User: The target is ATP-dependent dethiobiotin synthetase BioD, from bacteria.

Target sequence: MSLPTQIRVITGTDTDVGKTHATAHIAARYLAAGHTVHVDKPVQTGVADGAETDVQTVRRLLGAPAALTCTEGVRLEPAMAPVDAARLTDSRLPDLSWQLARLERVVSGDVLLIEGAGGVSVEMCPGTDMADLARELSVPLDVVARPGLGTQNHTLLTLEYAVRRQVRLGALIVCRVPAEPDPVVQANLTHLRALADRFDMTWGPHIAERTPSPS

Starting minibinder sequence: RIIPLLFPASMTREQKAAFIELLLAFGRNLGEDPDDIEYEVVEEDEDGNEDAERFNEEEFEALLERLRQ

Folding the sequences together gives this model.
């Protein structure tokens, strides 16, 4: 079997920046356009047996539509980098060849979305991170960033890292944007938009948080 | 939450309705107070101009029903 012609790899500037919500939103857009969508997470860390994984969250958020399929490669319970989680559990973290062969066996549909673990340089396989995967597949790397503290630095470093690895950049997406951004967040968003322009990326769409009114 | 929807000029009425339906599910399944969730629709015309409007859940469902008529 062969992989779909439309593939996107989703990474983040850091852990917990909203990659899963961004992935669900991207999936929804393709589903609405009439595509069947497959979401895959090659390595899921930090989940106890029976707990919801990131791809299960995507499926639940979208109401489990029939055209959406979700799979995972490796599941490791410790909440740490995959290489370290595998070491801690006396497991072997599969290499890139194994992951690619697995994807060819399980992936179906018109579009494949691959969600990374942690930030861009986190190895999904020994010696291979999500930027390396996007390069190997010759597909765009989407980058999810936060709106708050440190984002200008973390985002620039992530984009420069990807460019140095000869990866084509796709969208720059900001999650958890406050509904009414203060001047610090506004300055960050202005700066990140300038980075998106500089790196020839699609800006957004972003997922904002509504700030609750005090009552 | 403000959940974004971009409707490019090329998007059909059926595709807009499908997108709205999926993002209604998204918003409802976030586990947050529905009163704290809005949907921001950005409509792009053929010249690339954008018009943005925000909807609460009830208004967003009404938009969906209008697109399905």
């Amino acid at each position: 079997m062969s992989l779909p012609t439309q593939i996107r790899v989703i990474t983040g500037t850091d852990t917990d920046v909203g990659k899963t919500h961004a992935t669900a939103h991207i999936a929804a857009r393709y589903l609405a356009a009439g595509h069947t969508v497959h979401v895959d997470k090659p390595v899921q860390t930090g989940v106890a047996d029976g707990a919801e994984t990131d791809v299960q969250t995507v499926r639940r958020l979208l109401g489990a539509p029939a055209a959406l399929t979700c799979t995972e490669g490796v599941r490791l319970e410790p909440a740490m980098a995959p290489v370290d989680a595998a070491r801690l559990t006396d497991s072997r973290l599969p290499d890139l060849s194994w992951q690619l062969a697995r994807l060819e066996r399980v992936v179906s549909g018109d579009v494949l979305l691959i969600e990374g673990a942690g930030g861009v340089s986190v190895e999904m396989c020994p010696g291979t991170d999500m930027a390396d995967l996007a390069r190997e597949l010759s597909v765009p790397l989407d980058v999810v960033a936060r709106p708050g503290l440190g984002t200008q630095n973390h985002t620039l470093l992530t984009l420069e890292y990807a460019v140095r690895r000869q990866v084509r950049l796709g969208a720059l997406i900001v999650c958890r944007v406050p509904a009414e951004p203060d001047p610090v967040v506004q300055a960050n968003l202005t700066h990140l938009r300038a980075l998106a322009d500089r790196f020839d990326m699609t800006w957004g769409p972003h997922i904002a948080e509504r700030t609750p009114s005090p009552s | 939450r403000i959940i974004p929807l971009l409707f490019p000029a090329s998007m059909t009425r059926e595709q807009k309705a499908a997108f709205i339906e999926l993002l209604l599910a998204f918003g409802r399944n976030l586990g947050e107070d529905p009163d704290d969730i809005e949907y921001e629709v950005v409509e792009e015309d053929e010249d690339g101009n954008e018009d943005a409007e925000r909807f609460n859940e009830e208004e967003f469902e009404a938009l969906l029903e209008r697109l399905r008529q």

Model: All structures and effects described here are computed, with each outcome resting on a prediction of the interface rather than on a measurement.

User: What does Ala25Met do in the binder's first helix?

Model: It is predicted to weaken binding. Ala25 rests against the target's Leu62, and methionine keeps that contact while also reaching Gly63. The extra reach brings no benefit, and the contacts alone do not show why. The starting design remains the baseline.

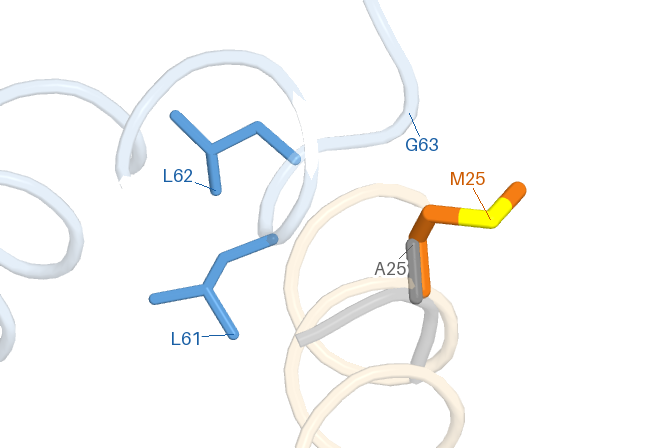
Ala25Met beside the target's Leu61, Leu62 and Gly63, with the old side chain in gray, the new one in orange and target residues in blue. Dashes in these pictures mark polar contacts in a single prediction; some don't hold up in repeat predictions, and the text doesn't count them.

User: How about Glu38Asp, in the second strand?

Model: This change is predicted to destabilize the complex greatly. The binder's Glu38 lies against the target's Arg210 and forms a salt bridge with it, whereas the aspartate variant cannot be placed reliably on the target. The charge is the same, so the likely problem is that a shorter side chain holds it out of comfortable reach.

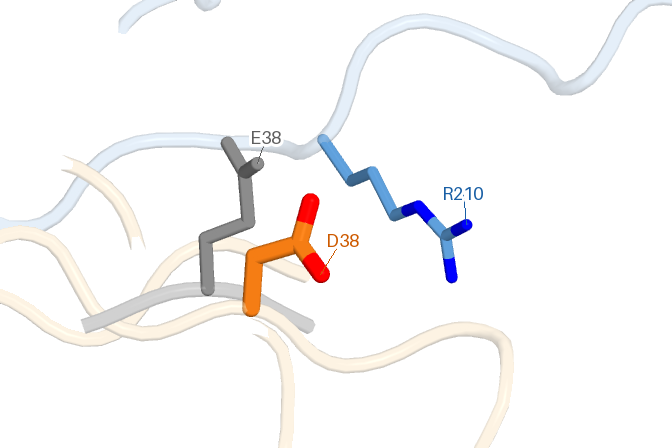
Glu38Asp with the target's Arg210.

User: What happens with Gln15Ile?

Model: Predicted binding becomes much weaker. Gln15, in the first helix, lies across the target's Ala32 and Ala33, and with isoleucine no dependable binding arrangement emerges. A hydrophobic residue might seem a natural partner for alanines, but isoleucine branches close to the backbone and may fit this surface less well than a flexible glutamine.

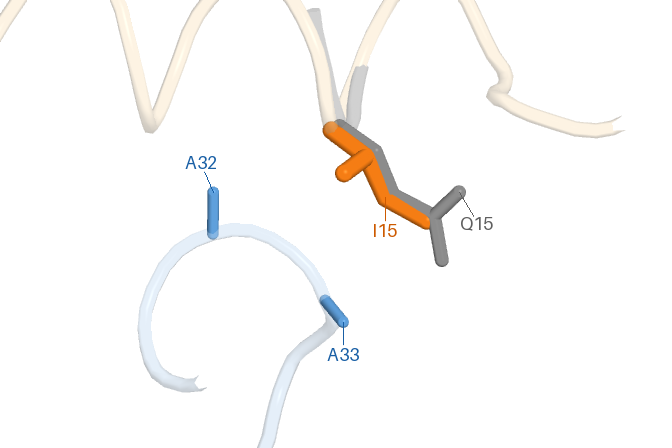
Gln15Ile, laid onto the earlier design's pose, with the target's Ala32 and Ala33.

User: And Leu23Met, in the same helix?

Model: Leu23Met is predicted to strengthen binding, and it becomes part of the baseline. Both leucine and methionine touch the target's His25, so the gain does not come from a new partner. Methionine is unbranched and has a polarizable sulfur, which may let it settle more closely against the histidine ring.

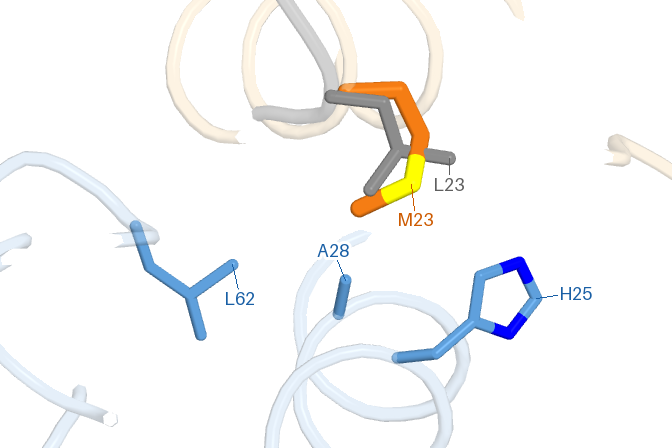
Leu23Met with the target's His25, Ala28 and Leu62.

User: What is the effect of Asn29Glu?

Model: The complex is predicted to be far less stable, and the binder's placement becomes uncertain. In the baseline, the side chain of the binder's Asn29 hydrogen bonds to the backbone of the target's Arg60 and Leu61 and sits against Leu61, while its own backbone bonds to Arg60. An amide can donate hydrogen bonds to the exposed carbonyls at the end of a helix. Glutamate's carboxylate cannot, which probably outweighs any attraction to the arginine.

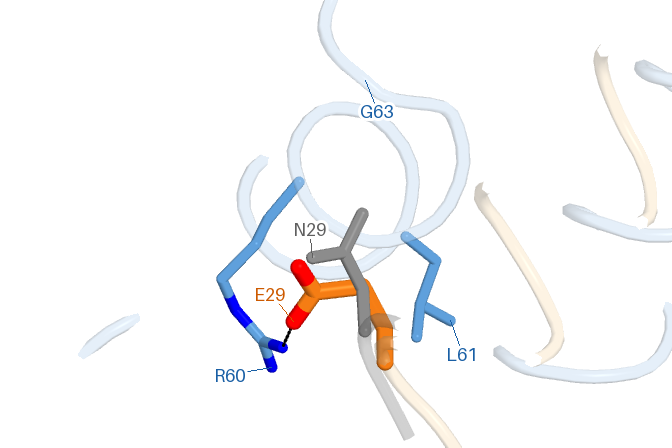
Asn29Glu with the target's Arg60, Leu61 and Gly63.

User: What about Phe26Ile?

Model: It is predicted to weaken binding sharply. Phe26, in the first helix, nestles among the target's His21, Ala24 and Leu61, and shares a backbone hydrogen bond with Leu61. The isoleucine variant has no well-defined position on the target. Hydrophobicity alone seems insufficient here, perhaps because spanning these residues takes a broad, flat ring.

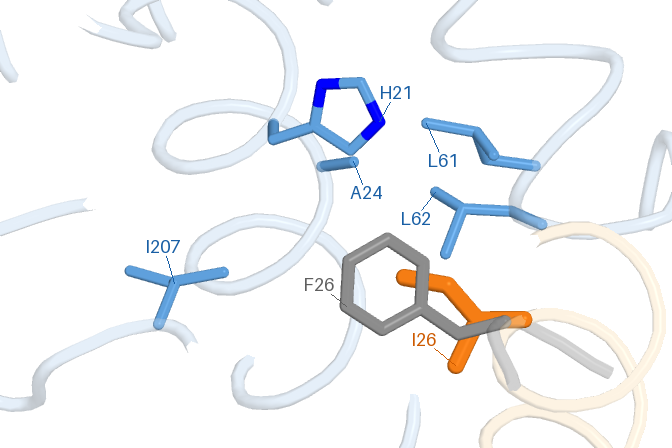
Phe26Ile with the target's His21, Ala24, Leu61, Leu62 and Ile207.

User: How does Leu22Tyr fare?

Model: The prediction is a large loss of stability for the complex. Leu22, also in the first helix, occupies a nonpolar patch made by the target's Ala28, Leu31, Ala32 and Pro65. Tyrosine keeps the others but loses Ala28. The binder's Pro4 also parts from the target's His25, and its Ala25 from Leu62, suggesting that the bulky ring props the surfaces apart.

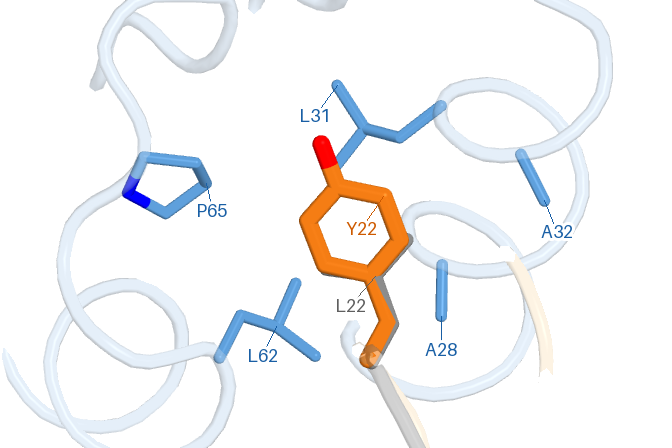
Leu22Tyr with the target's Ala28, Leu31, Ala32, Leu62 and Pro65.

User: What does Phe19Val do?

Model: Binding is predicted to weaken severely, with no trustworthy arrangement for the complex. From the binder's first helix, Phe19 covers the target's Ala28, Arg29 and Ala32. A large ring can lie over the alanines and along the arginine side chain, and valine is probably too short to cover that surface.

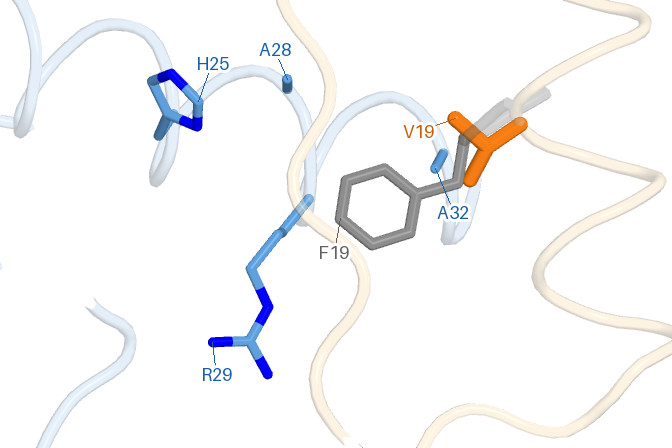
Phe19Val with the target's His25, Ala28, Arg29 and Ala32.

User: And Leu6Phe, in the first strand?

Model: This change is predicted to stabilize the complex, so it joins Leu23Met in the baseline. Leu6 has no consistent contact with the target. Phe6 reaches the target's His206 and Arg210, and its backbone hydrogen bonds to Arg29.

The binder also shifts. Its Ile2 gains a backbone hydrogen bond with the target's Val177, and its Arg1 leaves Glu209 to lie against Arg176, despite their like charges. The benefit may come from this reseating of the strand as well as from the ring itself.

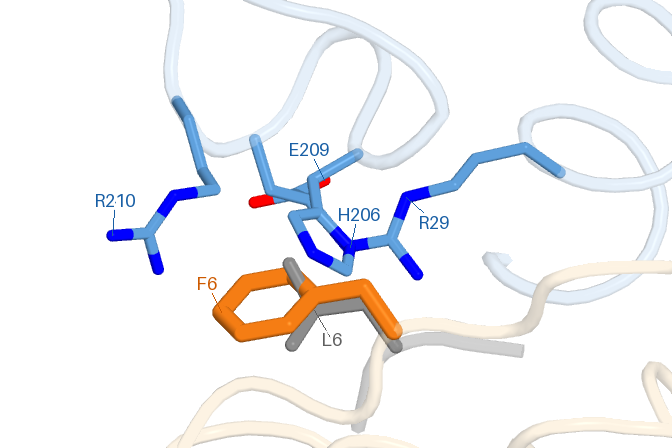
Leu6Phe with the target's Arg29, His206, Glu209 and Arg210.

User: What happens with Phe26Gln?

Model: It is predicted to destabilize the complex drastically. In this baseline the ring contacts the target's His21, Ala24, Leu61 and Leu62, and glutamine leaves the binding arrangement unresolved. A polar amide is a poor match for such largely nonpolar surroundings. Taken with the isoleucine result, this suggests that the site favors a large aromatic side chain.

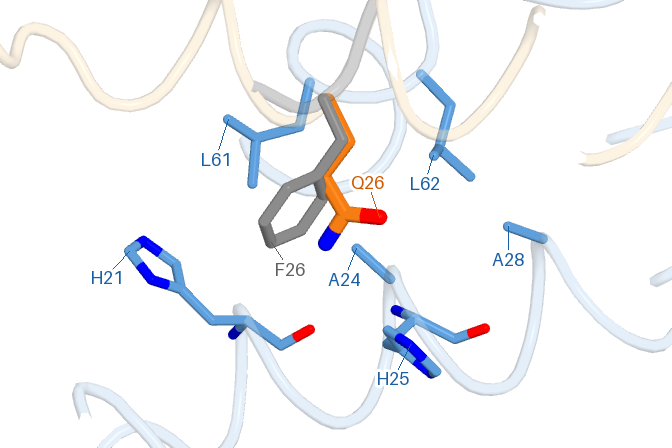
Phe26Gln, laid onto the earlier design's pose, with the target's His21, Ala24, His25, Ala28, Leu61 and Leu62.

User: How about Arg54Tyr, in the third strand?

Model: Weaker binding is predicted. The binder's Arg54 hydrogen bonds to the backbone of the target's Ala179, while tyrosine finds no lasting partner. The binder's Arg1 also moves away from the target's Arg176, and Ile2 loses its backbone bond with Val177. The long arginine may therefore help hold this target loop beside the first strand.

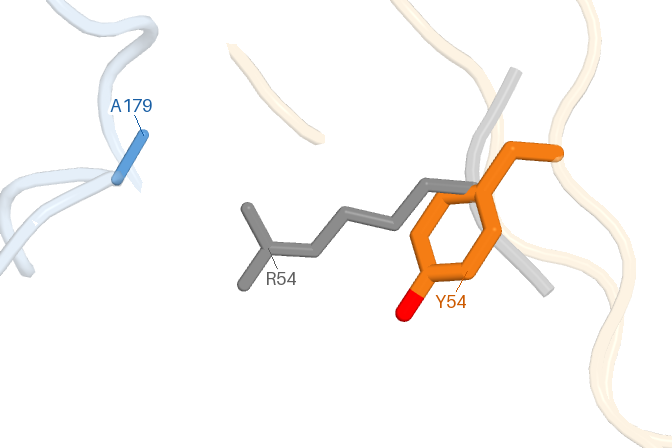
Arg54Tyr with the target's Ala179.

User: What is the outcome of Met23Ser?

Model: The variant is predicted to bind much more weakly. Met23 leans on the target's His25, and with serine the binder has no reliable placement. Since both leucine and methionine support a defined complex, the position seems to need a nonpolar side chain long enough to reach the histidine. Serine is also less favorable in a helix.

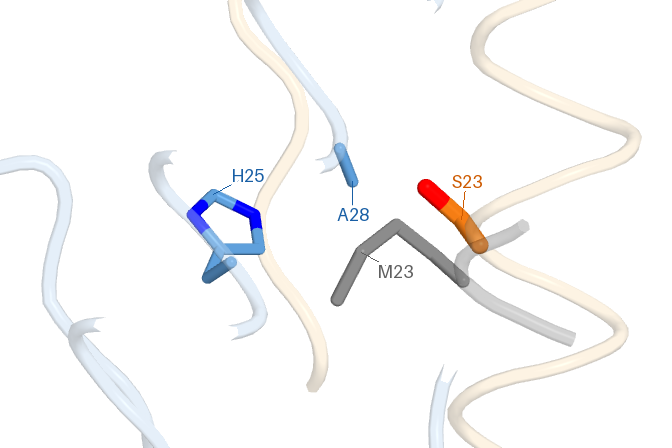
Met23Ser with the target's His25 and Ala28.

User: And Leu22Ile?

Model: This change is predicted to destabilize the complex substantially. Isoleucine still touches the target's Ala28, Leu31 and Ala32 but misses Pro65, and the binder's Arg1 loses a hydrogen bond to the target's His21. Leucine and isoleucine are the same size and differ in where they branch. As with tyrosine, only part of the patch is covered, so shape appears to matter.

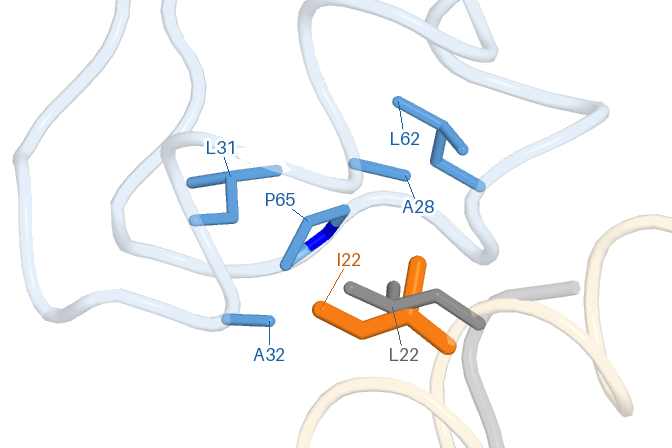
Leu22Ile with the target's Ala28, Leu31, Ala32, Leu62 and Pro65.

User: What does Pro8Gln do, in the loop after the first strand?

Model: It is predicted to weaken binding. Pro8 only grazes the target's Arg29 and Glu209, and glutamine makes no persistent contact. Elsewhere, the binder's Ile2 gains contact and a backbone bond with the target's Ala208, and its Asn29 settles against Arg60, but Arg1 loses both its bond to His21 and its contact with Arg176. Proline may matter mainly by stiffening the loop and positioning the strand.

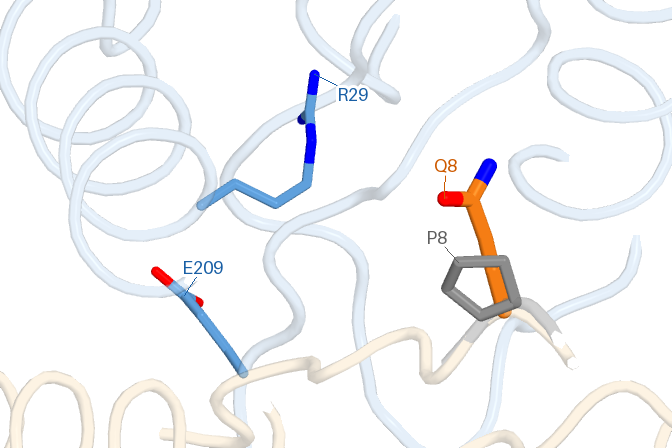
Pro8Gln with the target's Arg29 and Glu209.

User: What about Pro8Phe?

Model: Here the predicted weakening is large. Phenylalanine merely brushes the target's Arg29, giving up proline's faint contact with Glu209, and the binder's Ile2 loses its backbone bond with Val177. Both replacements disturb the far end of the strand, which fits a structural role for proline, although the contacts do not explain why phenylalanine costs more.

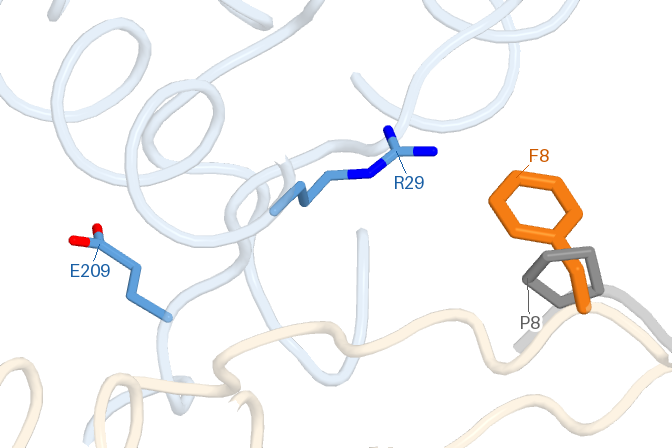
Pro8Phe with the target's Arg29 and Glu209.

User: How does Ala25Asn fare?

Model: It is predicted to strengthen binding and is carried into the baseline. By now the binder's Ala25 only skims the target's Leu61, Leu62 and Gly63. Asparagine sits against Leu62 and hydrogen bonds to its backbone, although the binder's Phe6 loses its backbone bond to the target's Arg29. Methionine, in the starting design, offered bulk without such a bond, so the gain plausibly comes from a short polar group meeting exposed backbone.

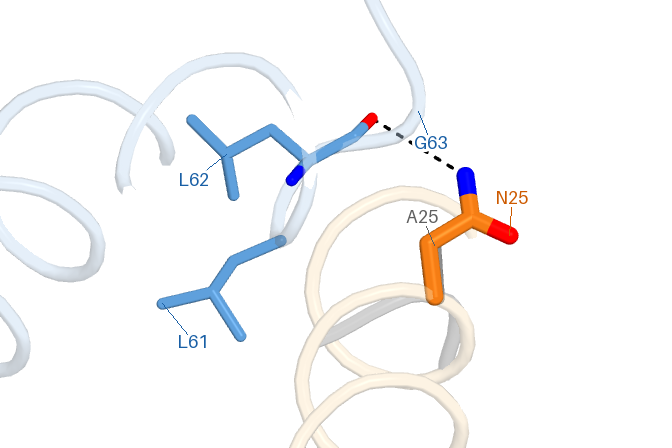
Ala25Asn with the target's Leu61, Leu62 and Gly63.

User: And Leu22Glu?

Model: The complex is predicted to be greatly destabilized, and its arrangement is no longer clear. Glutamate would put a charge where leucine meets the target's Ala28, Leu31, Ala32 and Pro65. Shedding water from a carboxylate is likely costly when no side chain in the patch can pair with it. The baseline keeps Leu22.

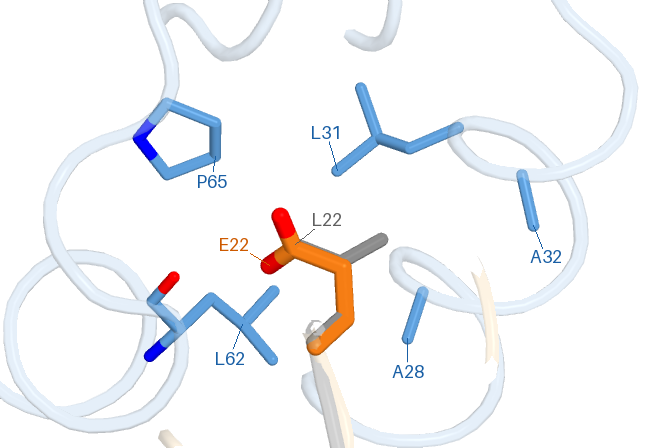
Leu22Glu, laid onto the earlier design's pose, with the target's Ala28, Leu31, Ala32, Leu62 and Pro65.

User: Which design is best overall?

Model: It is the one combining Leu23Met, Leu6Phe and Ala25Asn. It is predicted to bind far more strongly than the starting design, with a confidently modelled interface.

Its sequence: RIIPLFFPASMTREQKAAFIELMLNFGRNLGEDPDDIEYEVVEEDEDGNEDAERFNEEEFEALLERLRQ

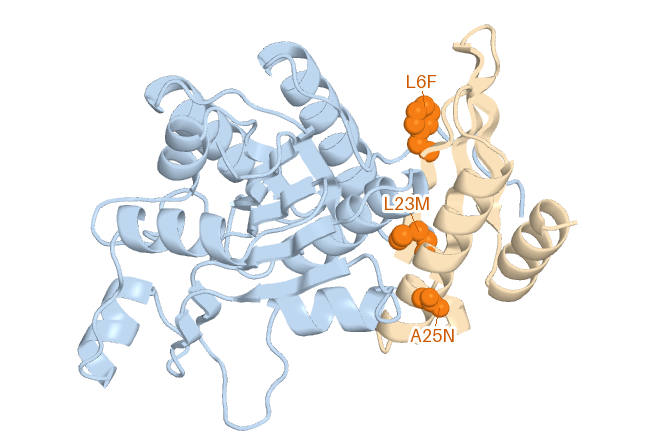
The whole final complex, with the target in pale blue, the binder in pale orange and the side chains that differ from the start as orange spheres.

User: What does this target want from a binder?

Model: The predictions favor a helix with closely fitted nonpolar side chains. On the binder, that means aromatic rings at Phe19, over the target's Ala28, Arg29 and Ala32, and at Phe26, among His21, Ala24, Leu61 and Leu62. It also means leucine at position 22 for the patch between Ala28 and Pro65, and a flexible methionine at 23 against His25. At the edges, they favor glutamine at binder position 15 and asparagines at 25 and 29, the latter pair bonding to the target's backbone from Arg60 to Leu62.

The binder's strands provide further support, with Phe6 against the target's His206, Ile2 bonded to Val177, Arg54 bonded to Ala179 and Pro8 kept in the adjoining loop. Glutamate is preferred to aspartate at binder position 38, though that comparison predates the shift in pose. In the final model Glu38 lies by the target's Ala179 and the like-charged Glu180, without its original salt bridge.

The predictions argue against shrinking the rings at 19 and 26, shortening the side chain at 23, putting a negative charge at 22 or 29, and replacing Pro8. They also disfavor isoleucine at 15, 22 or 26, and added bulk that makes no hydrogen bond at 22 or 25.